Tuning an antibody Fv against bacterial methionine--tRNA ligase

The starting design was an antibody Fv that sat across strands and loops of bacterial methionine--tRNA ligase, the enzyme that attaches methionine to its tRNA. All structures and binding effects described here were computed, and none were measured.

Target sequence: MSEISFDDFLKVDIRVGKVVRAEPYPEARKPAIKMWIDFGDEIGERRTSAQITAHYDPMTLVGKQVMAVVNFPPRQIGKFMSEVLVLGLPDDKGEIVLIGPDGEVPTGGRMH

Starting design: VH: QITLKESGPTLVKPTQTLTLTCTVSGFELSKSRIHWIRQPPGKALEWLGVIFVSGVKVYNAAFMSRLTITKDNSKNQVVLTMNNMDPVDTATYYCARTGIRIYGFAYWGQGTLVTVSS VL: DIQMTQSPSSLSASVGDRVTITCKASQDVSKDLAWYQQKPGKAPKLLIYDATNRATGVPDRFSGSGYGTDFTFTISSLQPEDIATYFCQQSYVFPYTFGQGTKLEIK

Here is the predicted structure of the unmutated complex.
Amino acid sequence: MSEISFDDFLKVDIRVGKVVRAEPYPEARKPAIKMWIDFGDEIGERRTSAQITAHYDPMTLVGKQVMAVVNFPPRQIGKFMSEVLVLGLPDDKGEIVLIGPDGEVPTGGRMH
Amino acid sequence: QITLKESGPTLVKPTQTLTLTCTVSGFELSKSRIHWIRQPPGKALEWLGVIFVSGVKVYNAAFMSRLTITKDNSKNQVVLTMNNMDPVDTATYYCARTGIRIYGFAYWGQGTLVTVSS
Amino acid sequence: DIQMTQSPSSLSASVGDRVTITCKASQDVSKDLAWYQQKPGKAPKLLIYDATNRATGVPDRFSGSGYGTDFTFTISSLQPEDIATYFCQQSYVFPYTFGQGTKLEIK
Repeated sequence: MSEISFDDFLKVDIRVGKVVRAEPYPEARKPAIKMWIDFGDEIGERRTSAQITAHYDPMTLVGKQVMAVVNFPPRQIGKFMSEVLVLGLPDDKGEIVLIGPDGEVPTGGRMH
Repeated sequence: QITLKESGPTLVKPTQTLTLTCTVSGFELSKSRIHWIRQPPGKALEWLGVIFVSGVKVYNAAFMSRLTITKDNSKNQVVLTMNNMDPVDTATYYCARTGIRIYGFAYWGQGTLVTVSS
Repeated sequence: DIQMTQSPSSLSASVGDRVTITCKASQDVSKDLAWYQQKPGKAPKLLIYDATNRATGVPDRFSGSGYGTDFTFTISSLQPEDIATYFCQQSYVFPYTFGQGTKLEIK
């Protein structure tokens, strides 16, 4: 197991955001959902797509707090530009369950 | 107060390289994306490209073979370089920024007219 | 690329008139559509974003509507200072694309 420094940990900027819009992305290579996520006044709104259709649909995602890495270079997925990486974990069937705060927190807070 | 200002030559000969500098103030360039957009006289605006916070660039495919966008966060400058200029490239060139939570361009430079002629 | 087509290309109206301009996208752009005002020799000014939201400081006589491919921009009561070219822009996918503009004049 390789050890890292605290400075290494700080290189990954992970923040809580609130989903403000979501739409199906059936044209993606695998079924996905497009999300627009508010990360507060410093960062603003970012868009992304994620392969989370097993447990989520666009209507139930709006208002949900999620965690995302906000400092990756943007990535084009099809014609859609994915600007952040929303964090999740596979369940026992390999389907993604999203990571969020245990209780409601201010939008845009940085994980430390 | 957020400002953007384009500077560079106003007259360029065909085949020459255009270099324009966008100087920004009132916000941190290191945390912002800057777009370049041009407008030929009497014609629609054309989006040229964007430089992201990380330095990653996305260019309009119509221009990508001739276009380079770079930035220097310490100088608050974003630089557009366009090679092999042609009279059809005559346009007003703008740098622009979106607003917070807005994908629309809330902030524009004043623009600089670049004329390409012999 | 997504083509943005405006109608009409020019328009003449009287002070107090209701003015309507339309914008059609060649593909679905969801609500990622903005409207700009541009006066001669000036940079564009953002009026409407996300199809329906007025930008800060924009008078409430300016409004937008639509979703997907068909969008409408309205000035509810035309004022003398509204002489300008108006155009739409999609921000759904790169390259961002703009309508050709509608030149508005006061008769």

Numbering runs sequentially along each chain. Binder residues are marked VH or VL, and unmarked residues belong to the target.

VH faced a largely acidic surface, with salt bridges from VH K31 to E42, VH R33 to E83, and VH R101 to D38 and D41. VH Y103 lay along E45 and R47, while VH F52 and VH V56 rested on P74. VL met a more basic patch, where VL D32 paired with R21 and R47, and VL Y92 lay against W36.

The first variant, VH F52L, ranked far lower than the starting design. The phenylalanine had rested against P74, and with leucine the model could not place the antibody reliably. Aromatic rings often stack well on proline, so the flat face may have mattered.

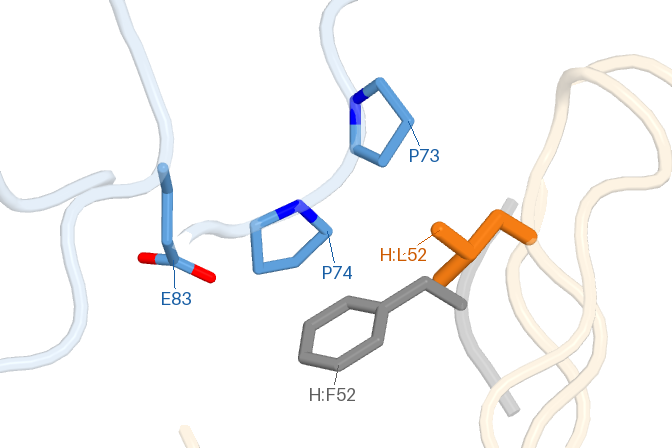
VH F52L is shown with target P73, P74 and E83, with the old side chain in gray, the new one in orange and target residues in blue. Dashes in these pictures mark polar contacts in a single prediction; the discussion ignores those that don't recur across predictions.

With VH F52I, predicted affinity was also much lower, and no dependable complex emerged. Isoleucine and leucine are both hydrophobic, which suggests that a greasy side chain alone could not replace the ring beside P74.

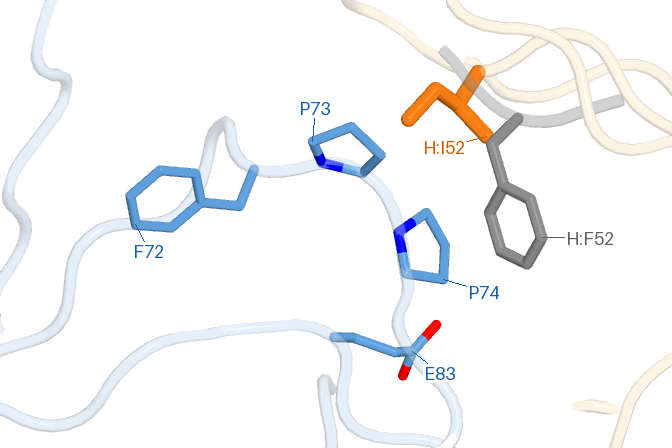
VH F52I is shown with target F72, P73, P74 and E83.

VH Y103L was predicted to impair binding. The tyrosine had lain against E45 and R47, hydrogen bonding to their backbones and to E83. Leucine, which has no hydroxyl, kept only the packing against E45. VH R33 also lost its packing with R46, as did VH R101 with D38, so the tyrosine may have helped seat its neighbours.

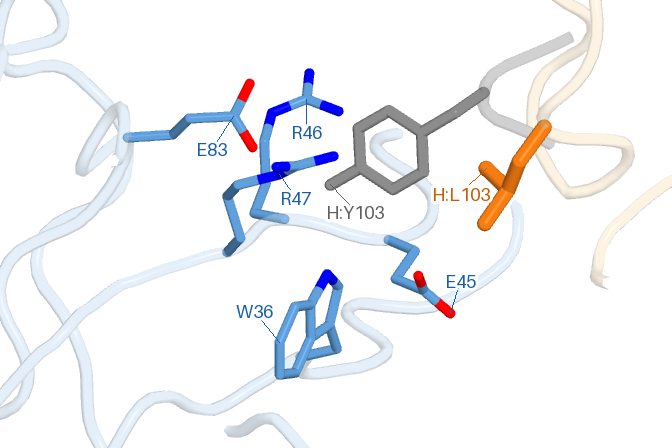
VH Y103L is shown with target W36, E45, R46, R47 and E83.

The variant carrying VH S54R was less likely to bind, by the model. Serine had only grazed P73 and P74, and arginine merely brushed N71. Such faint contacts did not explain the decline.

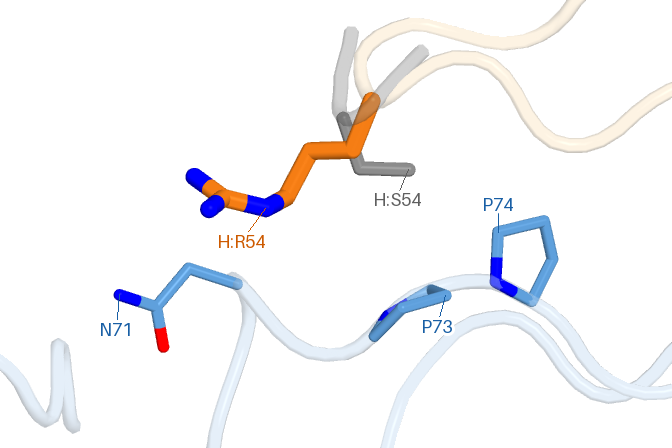
VH S54R is shown with target N71, P73 and P74.

VH R33P and VH I100L together left predicted affinity about the same. Proline gave up the arginine's salt bridge to E83 and its contact with the like-charged R46. Leucine kept the isoleucine's contact with D41, reached G44, and formed a backbone-to-backbone hydrogen bond with E45. Elsewhere, VH R101 traded packing against G40 for a hydrogen bond to its backbone, and VL D32 lost its salt bridge to R47. Gains and losses may have cancelled, and the starting design remained the best design so far.

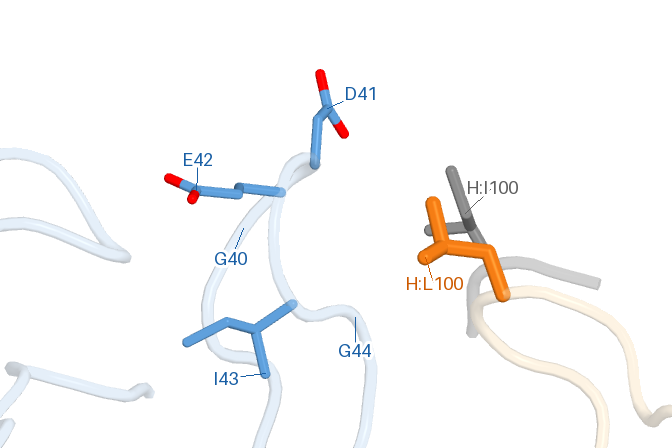
VH I100L is shown with target G40, D41, E42, I43 and G44.

VL K31W ranked far lower. The lysine had lain against R21 despite their shared positive charge, and tryptophan left the binding mode uncertain. Removing a repulsion can help, but a broad, rigid ring may not have fitted where a flexible chain did.

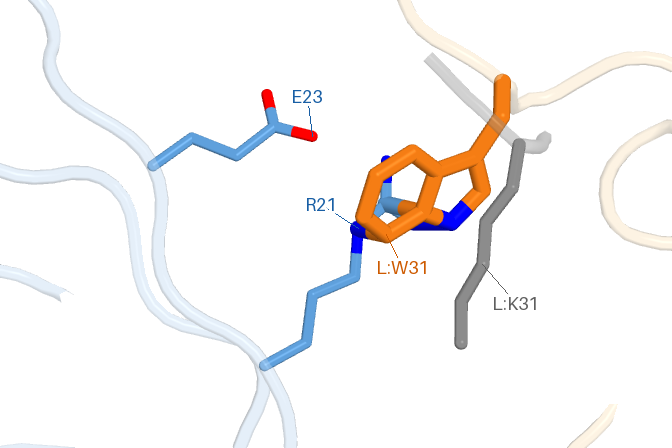
VL K31W is shown with target R21 and E23.

VL D32T was predicted to impair binding severely. Aspartate had formed salt bridges with R21 and R47, whereas the threonine variant could not be positioned with confidence. A neutral side chain cannot offset those arginines, making the lost charge a likely cause.

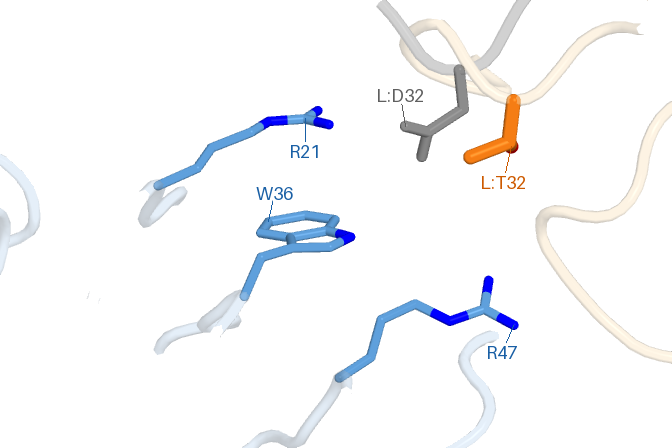
VL D32T is shown with target R21, W36 and R47.

Combining VH S54F with VH R101Q gave much lower predicted affinity and no trustworthy structure. The serine had been peripheral, but the arginine had lain along D38, G40, G44 and E45 and paired with D38 and D41. Glutamine cannot form salt bridges, which is a plausible explanation, although the new phenylalanine could have contributed.

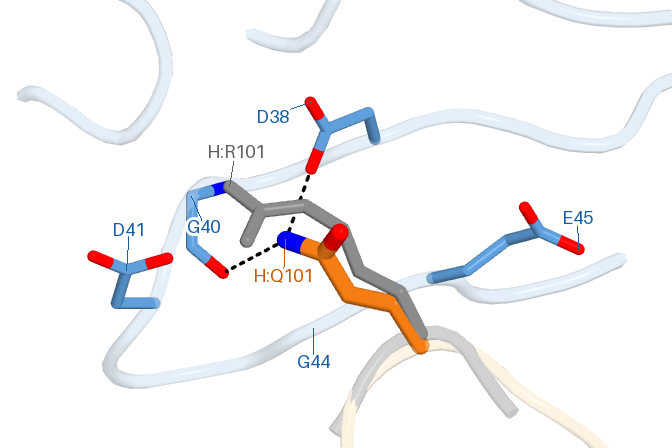
VH R101Q is shown with target D38, G40, D41, G44 and E45.

VL Y92R made the antibody far less likely to bind, by the model. Tyrosine had leaned on W36 and hydrogen bonded to K34, while its backbone bonded to R47. The arginine variant had no reliable placement, perhaps because it replaced a ring with a positive charge beside basic target residues.

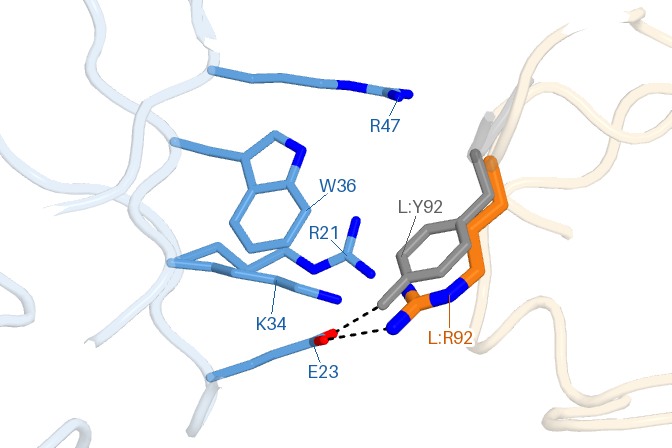
VL Y92R is shown with target R21, E23, K34, W36 and R47.

The pair VH V56Y and VH I100L ranked higher than the starting design. Valine had touched P73 and P74, and tyrosine now rested on P74. Leucine again added contact with G44 and the backbone hydrogen bond to E45. VL Y92 gained a hydrogen bond to E23, while VH R101 lost its packing against G40. Either a ring beside proline or a closer backbone fit could have helped, but neither mutation was tested alone. Both were carried forward in the best design so far.

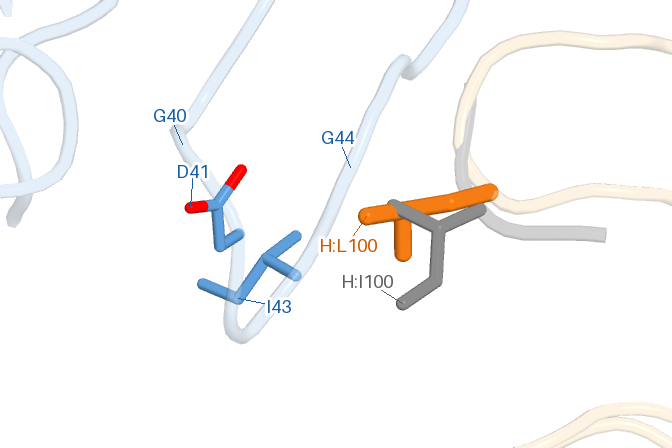
VH I100L is shown with target G40, D41, I43 and G44.

On that background, VH Y56L with VH Y103R was predicted to impair binding greatly, and the complex became uncertain. One mutation removed the ring on P74. The other removed a tyrosine that lay against W36, E45 and R47 and hydrogen bonded to E83 and the target backbone. The earlier VH Y103L result pointed toward the second loss, but the effects could not be separated.

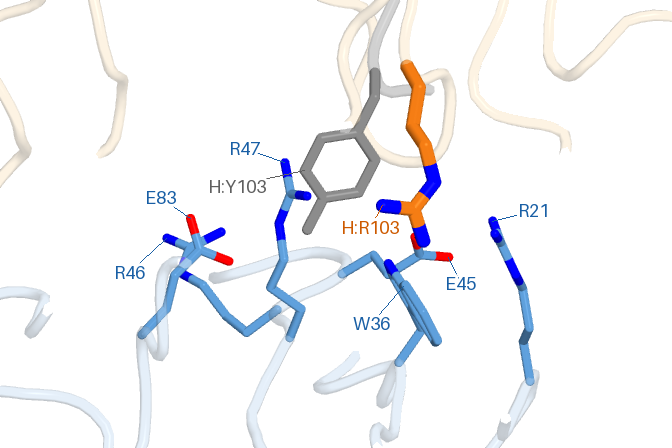
VH Y103R is shown with target R21, W36, E45, R46, R47 and E83.

VH Y103E with VL Y92W ranked far below the best design so far, with no credible arrangement on the target. Both tyrosines had touched W36 and made hydrogen bonds. Glutamate may have been repelled by E45 and E83, while tryptophan lacks the hydroxyl suited to E23 and K34. Either mutation could have been responsible.

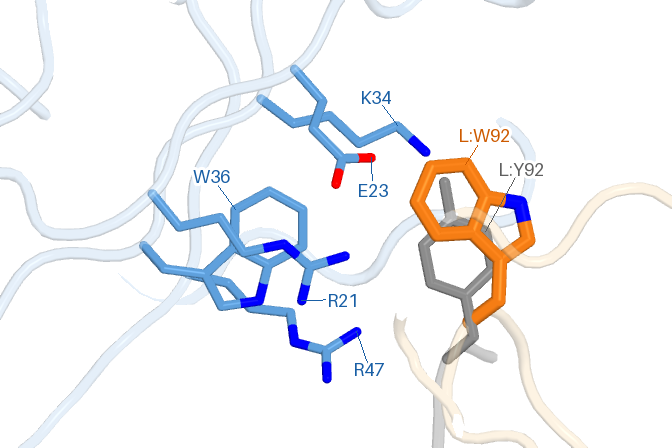
VL Y92W is shown with target R21, E23, K34, W36 and R47.

For VH F52Y, predicted affinity was higher, and the mutation was kept. Tyrosine rested on P74 as phenylalanine had, and VH Y103 gained packing against E83. Together with the leucine and isoleucine results, this suggested a preference for an aromatic ring here. The hydroxyl showed no hydrogen bond to the target, so its advantage was not fully explained.

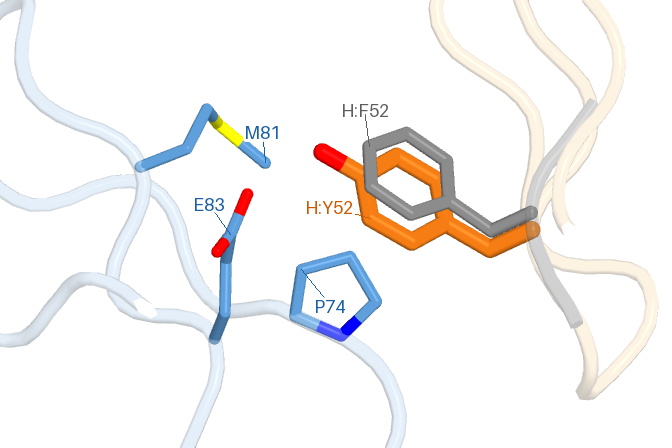
VH F52Y is shown with target P74, M81 and E83.

VL K31R ranked about level with the best design so far and was not kept. Arginine lay against R21 just as lysine had, with the same closeness of like charges. Given the tryptophan result, the position seemed to suit long, flexible side chains.

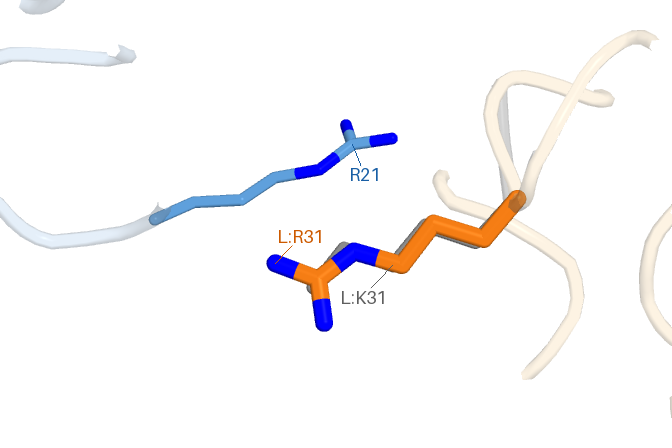
VL K31R is shown with target R21.

VL F94Q was predicted to improve binding and was retained. Phenylalanine had pressed against M81, whereas glutamine hardly reached it, so the contacts did not explain the gain. A polar side chain may simply have been easier to accommodate there.

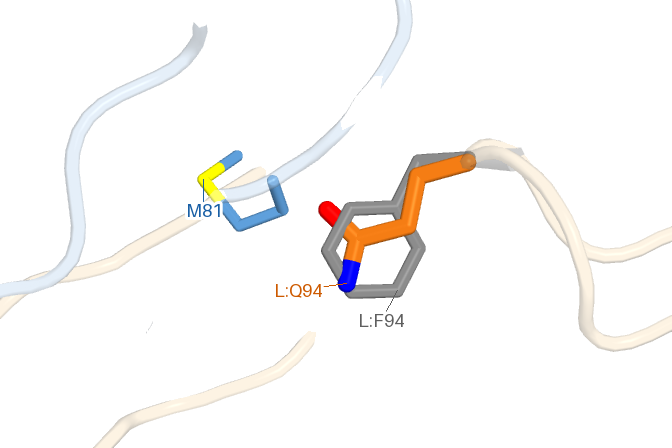
VL F94Q is shown with target M81.

The best design overall carried VH F52Y, VH V56Y, VH I100L and VL F94Q. It ranked far higher than the starting design, and its interface was predicted with confidence.

Final design: VH: QITLKESGPTLVKPTQTLTLTCTVSGFELSKSRIHWIRQPPGKALEWLGVIYVSGYKVYNAAFMSRLTITKDNSKNQVVLTMNNMDPVDTATYYCARTGLRIYGFAYWGQGTLVTVSS VL: DIQMTQSPSSLSASVGDRVTITCKASQDVSKDLAWYQQKPGKAPKLLIYDATNRATGVPDRFSGSGYGTDFTFTISSLQPEDIATYFCQQSYVQPYTFGQGTKLEIK

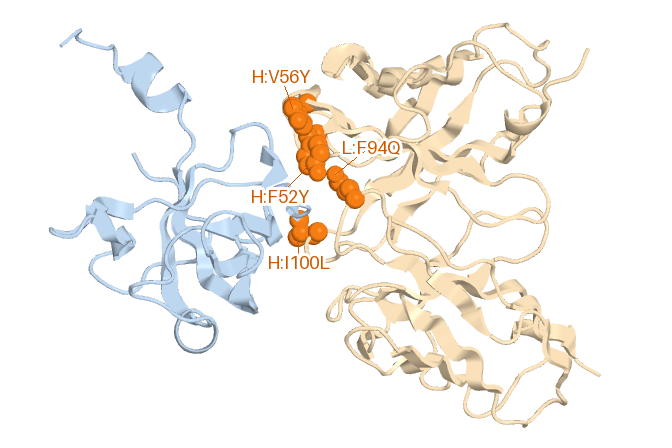
The whole final complex is shown with the target in pale blue, the binder in pale orange and the side chains that differ from the start as orange spheres.

Against this target, the predictions favored aromatic side chains beside P73 and P74, most clearly tyrosine at VH 52. Tyrosine at VH 56 was favored jointly with leucine at VH 100, which lay against D41 and G44. The predictions also favored keeping VH Y103 and VL Y92, which combined ring packing with hydrogen bonds around W36, E45 and R47. Matching charges appeared to matter too: an acid at VL 32 facing R21 and R47, and probably arginine at VH 101 facing D38 and D41, though that residue was changed only in a pair. At VL 94, glutamine was preferred to phenylalanine, and VL 31 accepted lysine or arginine.

The changes to avoid, by the model, were branched aliphatic side chains at VH 52, loss of the tyrosine at VH 103, arginine at VH 54 or VL 92, tryptophan at VL 31, and a neutral threonine in place of VL D32.